A phenylalanine in a loop of the target, the cupin domain of the bacterial metalloprotein WbuC, offered its ring to the second helix of a 63-residue minibinder. The effects on binding described here, like the structures, were inferred by computation and not observed.

Target sequence: MKRINHQIAHDTTLKAKQSERSRMNYNFHPTLDDPIQRMLNALEPETYLPPHRHVNPHKVEIFLVLKGKVLVVEFDDNGSVIDHQVLDPLQGGYGCEIAAGVWHTLISLESGTVVYELKKGPFSAISEHNFATWAPKANDEKAKDYQLSLLRLLGVQQKS

Starting binder: MLSEYERRLAELERRFEAVQRELGLEPGNRSVVSARYPRLNDIFNEIEDAFADVARERPERRR

The two are predicted to dock like this:
Amino acid sequence: MKRINHQIAHDTTLKAKQSERSRMNYNFHPTLDDPIQRMLNALEPETYLPPHRHVNPHKVEIFLVLKGKVLVVEFDDNGSVIDHQVLDPLQGGYGCEIAAGVWHTLISLESGTVVYELKKGPFSAISEHNFATWAPKANDEKAKDYQLSLLRLLGVQQKS
Amino acid sequence: MLSEYERRLAELERRFEAVQRELGLEPGNRSVVSARYPRLNDIFNEIEDAFADVARERPERRR
Repeated sequence: MKRINHQIAHDTTLKAKQSERSRMNYNFHPTLDDPIQRMLNALEPETYLPPHRHVNPHKVEIFLVLKGKVLVVEFDDNGSVIDHQVLDPLQGGYGCEIAAGVWHTLISLESGTVVYELKKGPFSAISEHNFATWAPKANDEKAKDYQLSLLRLLGVQQKS
Repeated sequence: MLSEYERRLAELERRFEAVQRELGLEPGNRSVVSARYPRLNDIFNEIEDAFADVARERPERRR
């Protein structure tokens, strides 16, 4: 039995805080060929996940919030918001499914946020067609302002 | 003609394989990524970031 508990989530958060992009996966799948890719994803308020989608191959993603609070945003092909949800397990918002091919991002709303992620395997390296051209790149100086603009647009506040 | 990101990806892949050999695992296969091996898990997080950087820099580079 491999446990998913507070200790693993906390340790993953500590590693995320030390990482360049303030993000860390804890992978449970033993290999990249596993038909079920499953991981913790520790996200900090400063983490920027460029809007992306999973096509070629097409993959549904499932996110379950174990700790903290996250904003999930879905976009159309032009970068307009078409759906959003604040996921806070203390308020009964446990998770979501993102359909294959839907543009999306996650924004951590507090320090120590940990999400359990599942997606179809095998592992596929992300490609250019999977990143939105209408949003800043991972290392773009405009990334923080873009995130703040989404939070303002949607009336959502970050605690950290 | 390798970019900074492509050079980083190649270096990270070599580090990953070196750690696999150190652990007595099959080298040249990225099949062992479980956080049961913390050093492999940590390097693979950097590899995933490098894939994203290369993909945004060079559109024809995809898997």

That ring, Phe123, met the binder's Phe44, Glu48 and Phe51. A preceding binder loop made backbone hydrogen bonds along the target from Asn27 to Leu32. Each design below was made from, and compared with, the baseline, meaning the best design up to that point.

Introducing p.Asp49Leu brought a predicted decline in binding. In the binder's second helix, Asp49 had rested against target Arg21, whereas the leucine variant could not be placed reliably. A carboxylate probably suited this basic neighbour better than a hydrocarbon did. Aspartate stayed.

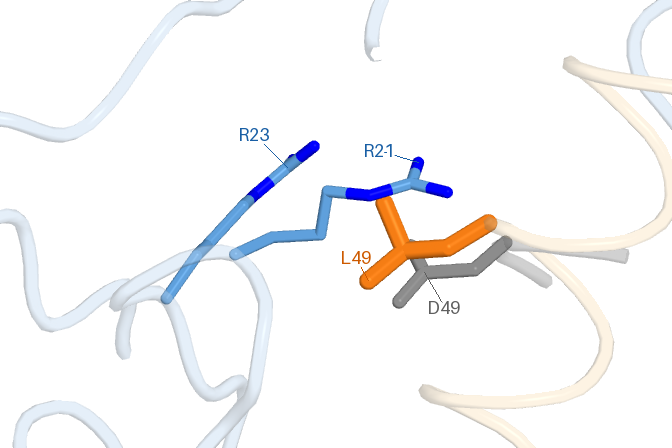
The p.Asp49Leu site, with the old side chain in gray, the new one in orange, and target Arg21 and Arg23 in blue. Throughout, dashed lines are the polar contacts of just the one model drawn; some don't hold up in repeat predictions, and the text doesn't count them.

Against the baseline, p.Tyr5Ser was predicted to bind more weakly. Tyr5, in the binder's first helix, had only grazed target Asn139, and the serine design had no dependable bound model. So faint a contact did not explain the loss. Tyrosine was retained.

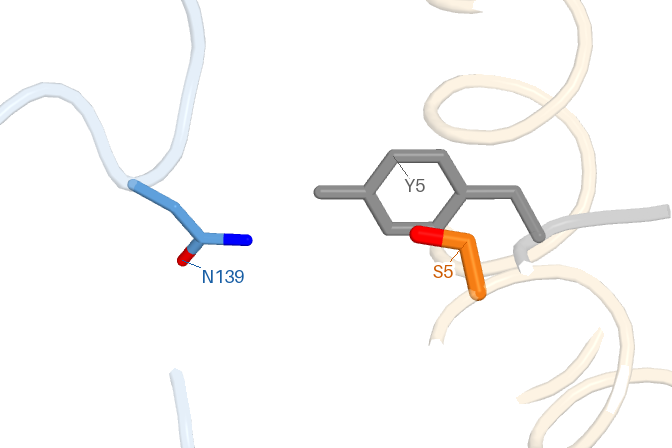
The p.Tyr5Ser site beside target Asn139.

Carrying p.Ala35Leu, p.Asp49Trp and p.Ala55Gln, the binder was impaired in modelled binding. The original side chains had touched target Tyr26, Arg21 and Ser127, respectively. Every replacement added bulk, but the resulting complex was uncertain and no single mutation could be blamed. None was kept.

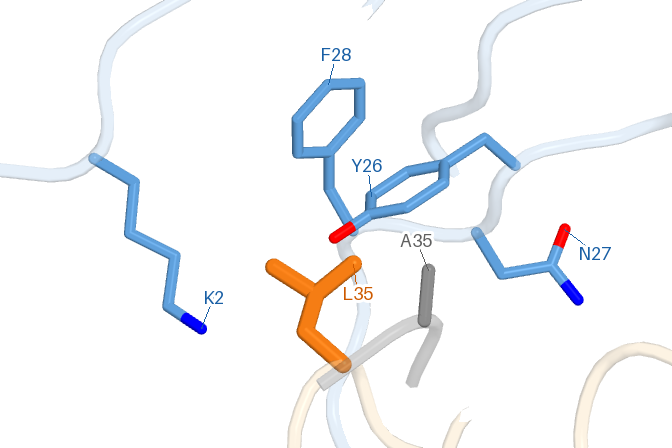
The p.Ala35Leu site with target Lys2, Tyr26, Asn27 and Phe28.

The next change was p.Ala55His, and its predicted effect was a looser hold on the target. Binder Ala55 had sat against target Ser127, where an imidazole ring may have needed more room than a methyl group. No trustworthy placement emerged, and the baseline stood.

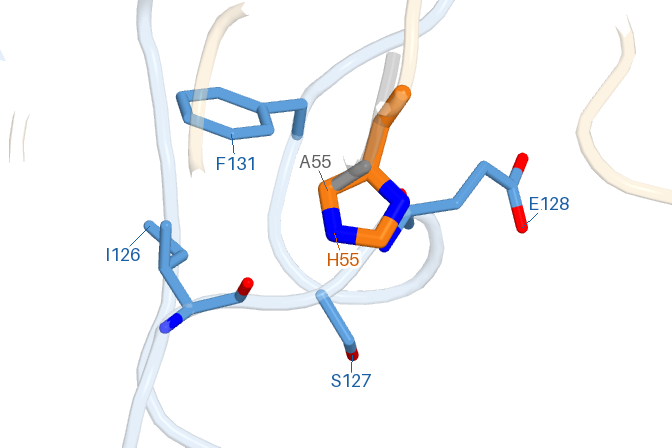
The p.Ala55His variant laid onto the earlier pose, with target Ile126, Ser127, Glu128 and Phe131.

Computed for p.Ala52Trp was tighter binding. Binder Ala52 had reached only target Phe131, while the indole spread across target Leu49, Pro50, His52, Ile126 and Phe131. Binder Asp53 also gained a hydrogen bond to target Asn139, although binder Glu48, Ala55 and Arg56 lost packing. Covering this largely nonpolar patch plausibly outweighed those losses, and the design became the baseline.

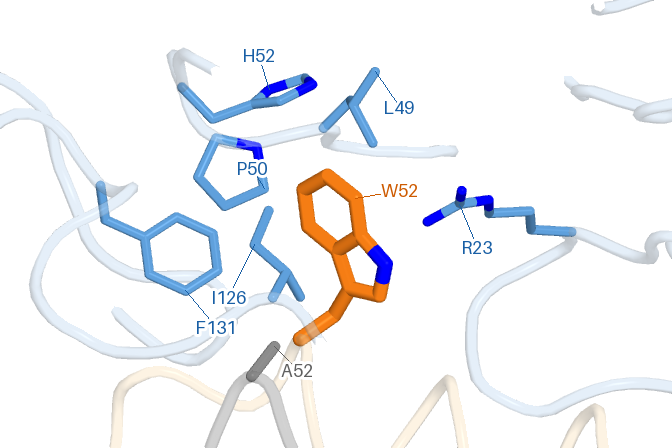
The p.Ala52Trp site among target Leu49, Pro50, His52, Ile126 and Phe131.

For p.Ala35Gly, the predicted effect on binding was essentially null. Removing the methyl group from the binder's loop ended its packing against target Tyr26 but preserved the backbone hydrogen bond to target Asn27. Binder Val33 gained a bond to that asparagine as binder Asn41 lost one, perhaps an even exchange. The baseline kept alanine.

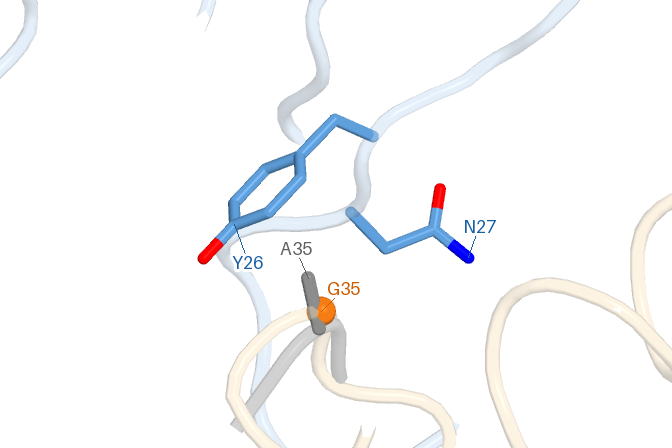
The p.Ala35Gly site with target Tyr26 and Asn27.

Introducing p.Asp42Leu, p.Phe44Glu and p.Glu48Lys gave a steep decline in predicted binding. Binder Asp42 had formed a salt bridge with target Lys15, Phe44 had lain against target Leu32 and Phe123, and Glu48 had hydrogen-bonded to target Asn25. The variant found no convincing placement. Losing an ion pair, putting charge on a nonpolar surface and reversing another charge could each have contributed. All were discarded.

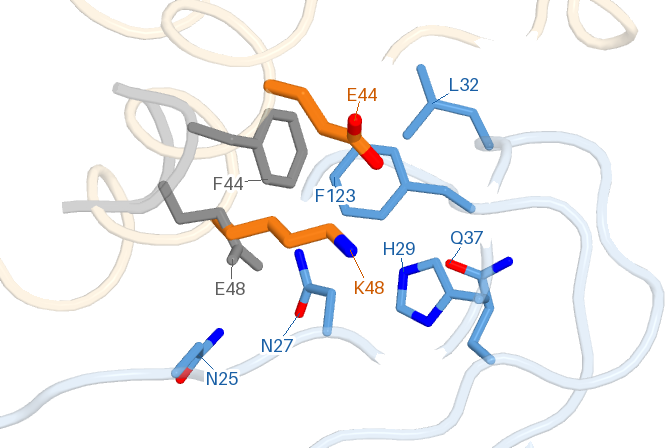
The p.Glu48Lys and p.Phe44Glu sites with target Asn25, Asn27, Leu32 and Phe123.

Set against the baseline, p.Asp49Phe was far weaker in modelled binding. Aspartate's contact with target Arg21 gave way to an unresolved binding mode. As with leucine, a nonpolar group seemed poorly matched to the positively charged surroundings, and the mutation was dropped.

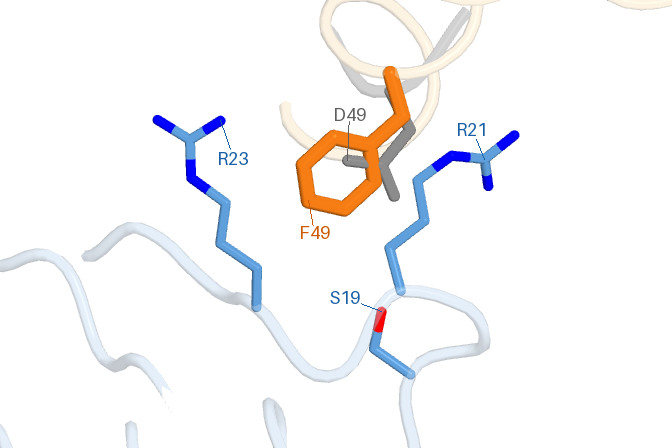
The p.Asp49Phe site with target Ser19, Arg21 and Arg23.

With p.Asp53Glu, the binder was about unchanged in predicted binding. Binder Asp53 had hydrogen-bonded to target Asn139, whereas the longer glutamate merely brushed target Arg21, Ala138 and Asn139. Preserving the negative charge may have mattered more than that particular bond. Aspartate remained in the baseline.

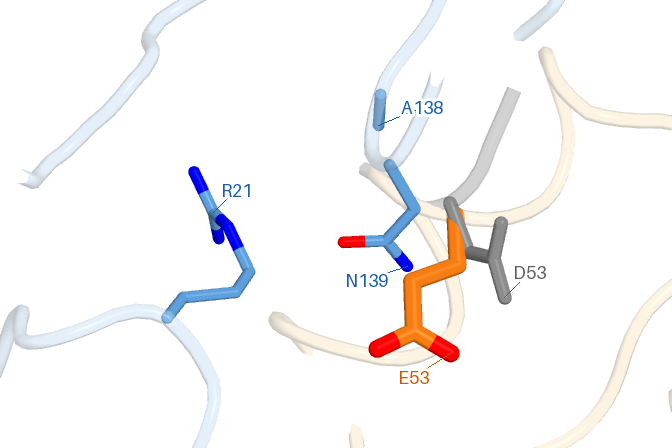
The p.Asp53Glu site with target Arg21, Ala138 and Asn139.

Changing the loop by p.Val33Arg made the computed hold much looser. Binder Val33 had paired its backbone with target Pro30 and leaned on target Leu32. The arginine design could not be positioned with confidence, but a long, charged side chain was probably a poor substitute for compact hydrophobic packing. Valine stayed.

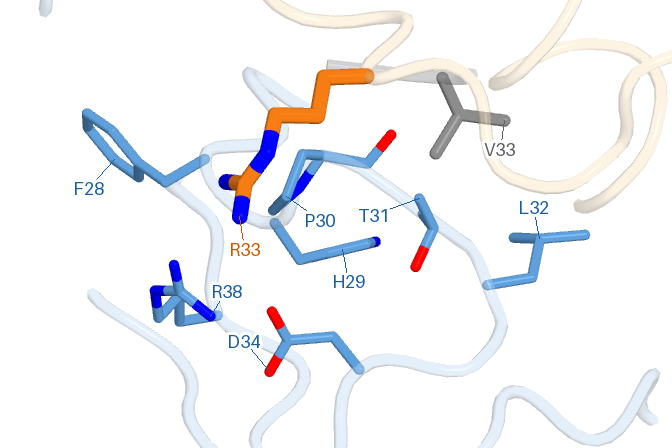
The p.Val33Arg variant laid onto the earlier pose, with target Pro30, Thr31, Leu32 and Arg38.

For p.Arg56Gln, computation gave tighter binding. Binder Arg56 had scarcely reached target Glu128 in the baseline. Glutamine settled against target Pro50, Phe131 and Lys137 and hydrogen-bonded to the backbone of target Ala138, suggesting that a shorter, neutral amide fitted this loop better. Binder Tyr5 also gained a hydrogen bond to target Asn139, and binder Ala55 gained packing against target Ile126 and Ser127. This became the baseline.

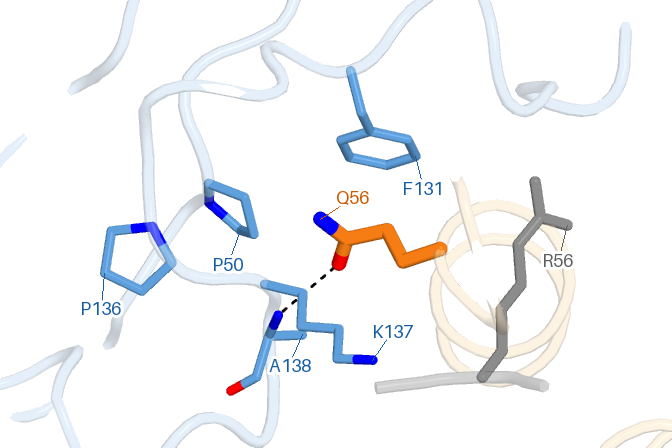
The p.Arg56Gln site, with the old binder laid onto the new pose near target Pro50, Phe131, Lys137 and Ala138.

The predicted effect of p.Ala55Arg on binding was strongly unfavorable. Binder Ala55 had by now nestled against target Ile126, Ser127 and Phe131, and arginine left no reliable complex to inspect. Together with the histidine result, this suggested a space suited to a small side chain. Alanine was kept.

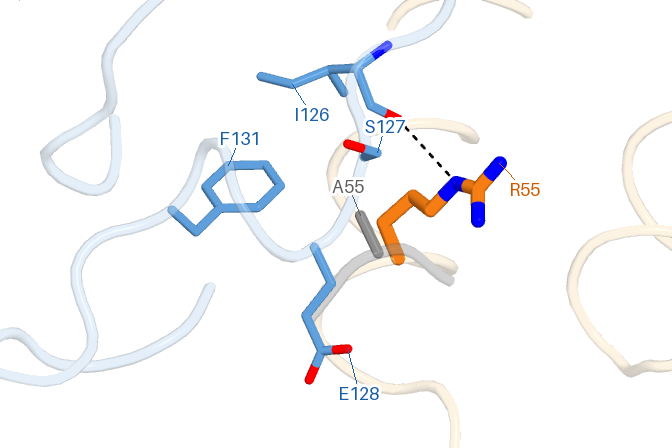
The p.Ala55Arg site with target Ile126, Ser127, Glu128 and Phe131.

Introducing p.Gln56Trp produced a large decline in expected binding. Glutamine had combined packing against target Pro50, Phe131 and Lys137 with a bond to the target backbone at Ala138. The variant's placement was uncertain, but a rigid indole probably could not reproduce that fit. Glutamine stayed.

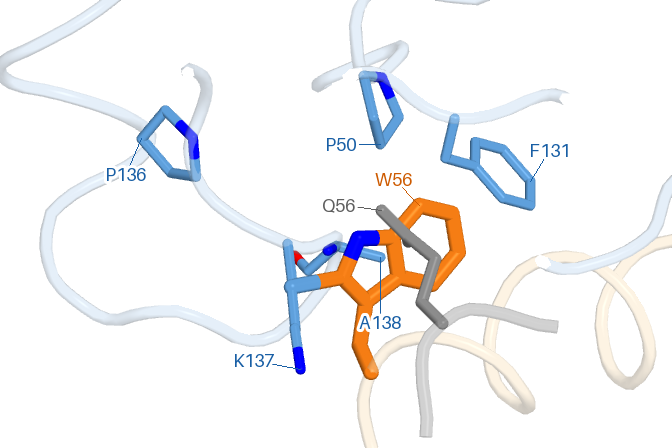
The p.Gln56Trp site with target Pro50, Phe131, Lys137 and Ala138.

Compared with the baseline, p.Arg30Val was roughly equivalent in predicted binding. Binder Arg30 had made a salt bridge with target Asp33 and hydrogen bonds to the target backbone at Leu32 and Phe123. Valine simply lay against target Thr31, Leu32 and Asp33. The polar bonds may have added little net benefit, as often happens where water competes for them. Valine was not adopted.

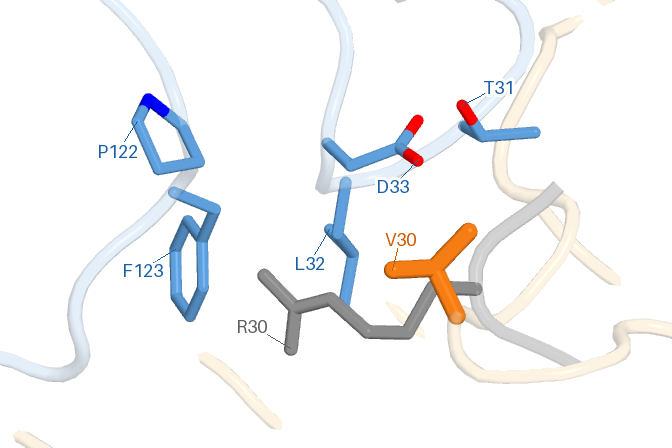
The p.Arg30Val site with target Thr31, Leu32, Asp33 and Phe123.

Carrying p.Asp53Thr, the binder was greatly impaired in computed binding. In this baseline, its Asp53 had formed a salt bridge with target Arg21 and a hydrogen bond to target Asn139, whereas threonine only skimmed target Ala138 and Asn139. Binder Asp49 took up a bridge to Arg21, and binder Trp52 gained contact with that arginine while losing target Leu49. Since glutamate had been tolerated earlier, the missing charge was a likely cause. Aspartate was retained.

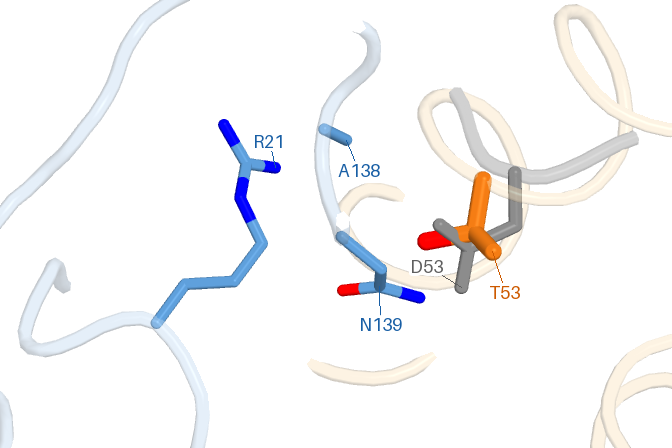
The p.Asp53Thr site with target Arg21, Ala138 and Asn139.

The combined change of p.Arg30Asn, p.Ser31Trp and p.Ala35Gly tightened the predicted hold. Binder Asn30 touched target Thr31 and hydrogen-bonded to target Asp33 in place of arginine's salt bridge. Binder Ser31 had hardly met the target in the baseline, but Trp31 engaged target Leu32 through packing and a backbone hydrogen bond. Binder Gly35 again gave up target Tyr26 while holding target Asn27.

Nearby, binder Val33 and Ser34 gained backbone hydrogen bonds to target Asn27 and Pro30, respectively, though Ser34 lost its packing and binder Asn41 and Asp53 lost bonds to target Asn27 and Asn139. Closer backbone pairing may explain the gain. Glycine alone had been neutral earlier, but the other mutations were never isolated, so the credit belonged to the set, which entered the baseline.

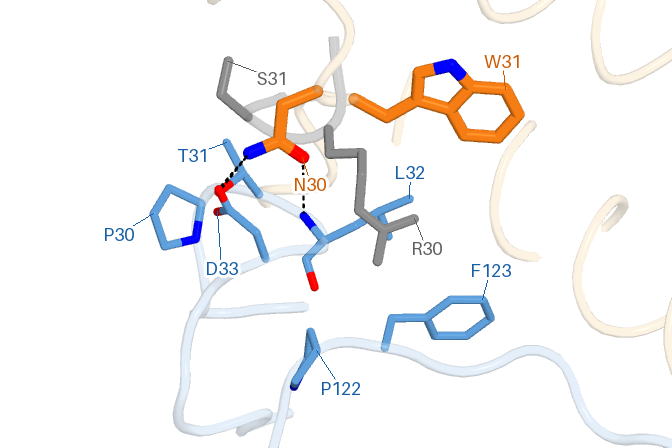
The p.Arg30Asn and p.Ser31Trp sites with target Pro30, Thr31, Leu32 and Asp33.

For p.Phe44Arg, p.Glu60Asn and p.Arg61Pro together, the modelled effect on binding was unfavorable. Binder Arg44 kept phenylalanine's contact with target Phe123 but lost target Leu32. In the binder's tail, Asn60 made a backbone hydrogen bond to target Glu128, where glutamate had lacked a steady partner. Pro61 grazed the same residue and removed a positive charge near target Lys137. Lost hydrophobic packing may have outweighed these apparent benefits, though the effects were not separated. The baseline stood.

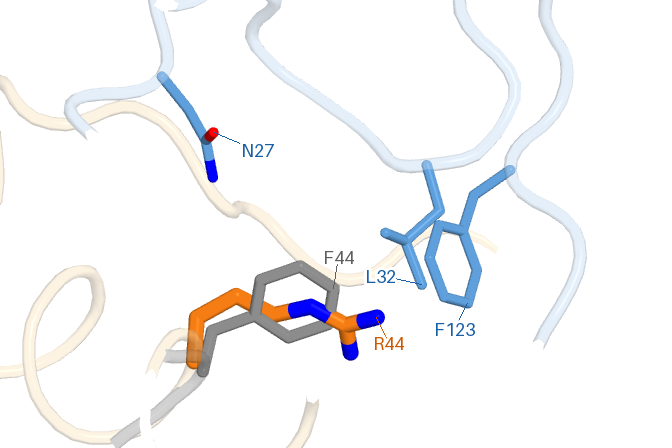
The p.Phe44Arg site with target Asn27, Leu32 and Phe123.

Computed for p.Gly35Phe was much weaker binding. Phenylalanine kept glycine's backbone hydrogen bond to target Asn27 and added packing against target Lys2, Tyr26, Asn27 and Phe28. Binder Ser34 and Asp53 even recovered their lost contacts. These gains did not explain the result, although strain from accommodating a large ring was one possibility. Glycine stayed.

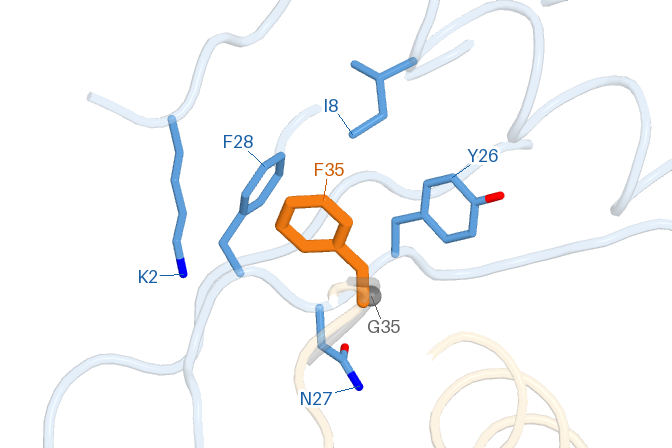
The p.Gly35Phe site with target Lys2, Ile8, Tyr26, Asn27 and Phe28.

The best design overall carried p.Arg30Asn, p.Ser31Trp, p.Ala35Gly, p.Ala52Trp and p.Arg56Gln. It was predicted to bind far better than the starting binder, and its interface was modelled with confidence.

Final binder: MLSEYERRLAELERRFEAVQRELGLEPGNNWVVSGRYPRLNDIFNEIEDAFWDVAQERPERRR

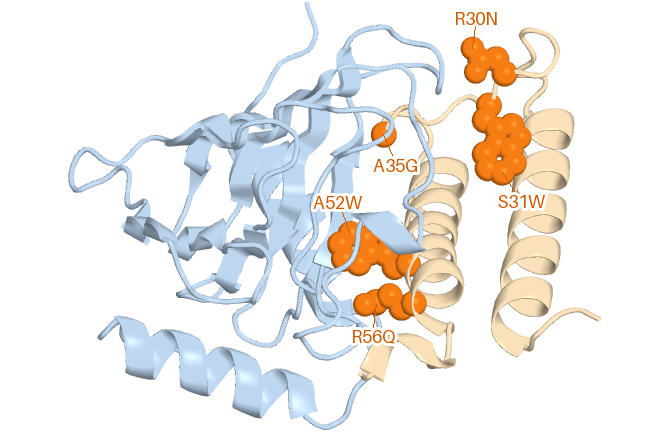
The whole final complex, with the target in pale blue, the binder in pale orange, and side chains that differ from the start as orange spheres.

On the binder's second helix, the predictions favored tryptophan at 52 to cover the target patch around Pro50, Ile126 and Phe131, with a small alanine at 55 and glutamine at 56 to reach the target backbone. They favored acidic side chains at binder positions 49 and 53, facing target Arg21. Binder Phe44 against target Leu32 and Phe123, Asp42 beside target Lys15, and Glu48 beside target Asn25 also appeared worth keeping, although they were changed only in combinations. Binder Asn41, Asn45 and Phe51 contributed contacts but were never varied.

In the binder's loop, the predictions favored backbone pairing with target Asn27, Pro30 and Leu32, supported by valine at 33, glycine or alanine at 35, and Asn30 and Trp31 as introduced alongside Gly35. They disfavored bulk at binder positions 35 and 55, nonpolar residues at 49, arginine at 33, threonine at 53, tryptophan at 56 and serine at 5. A large aromatic side chain improved predicted binding where the target seemed to have room for it, but added contact alone was no assurance of a better design.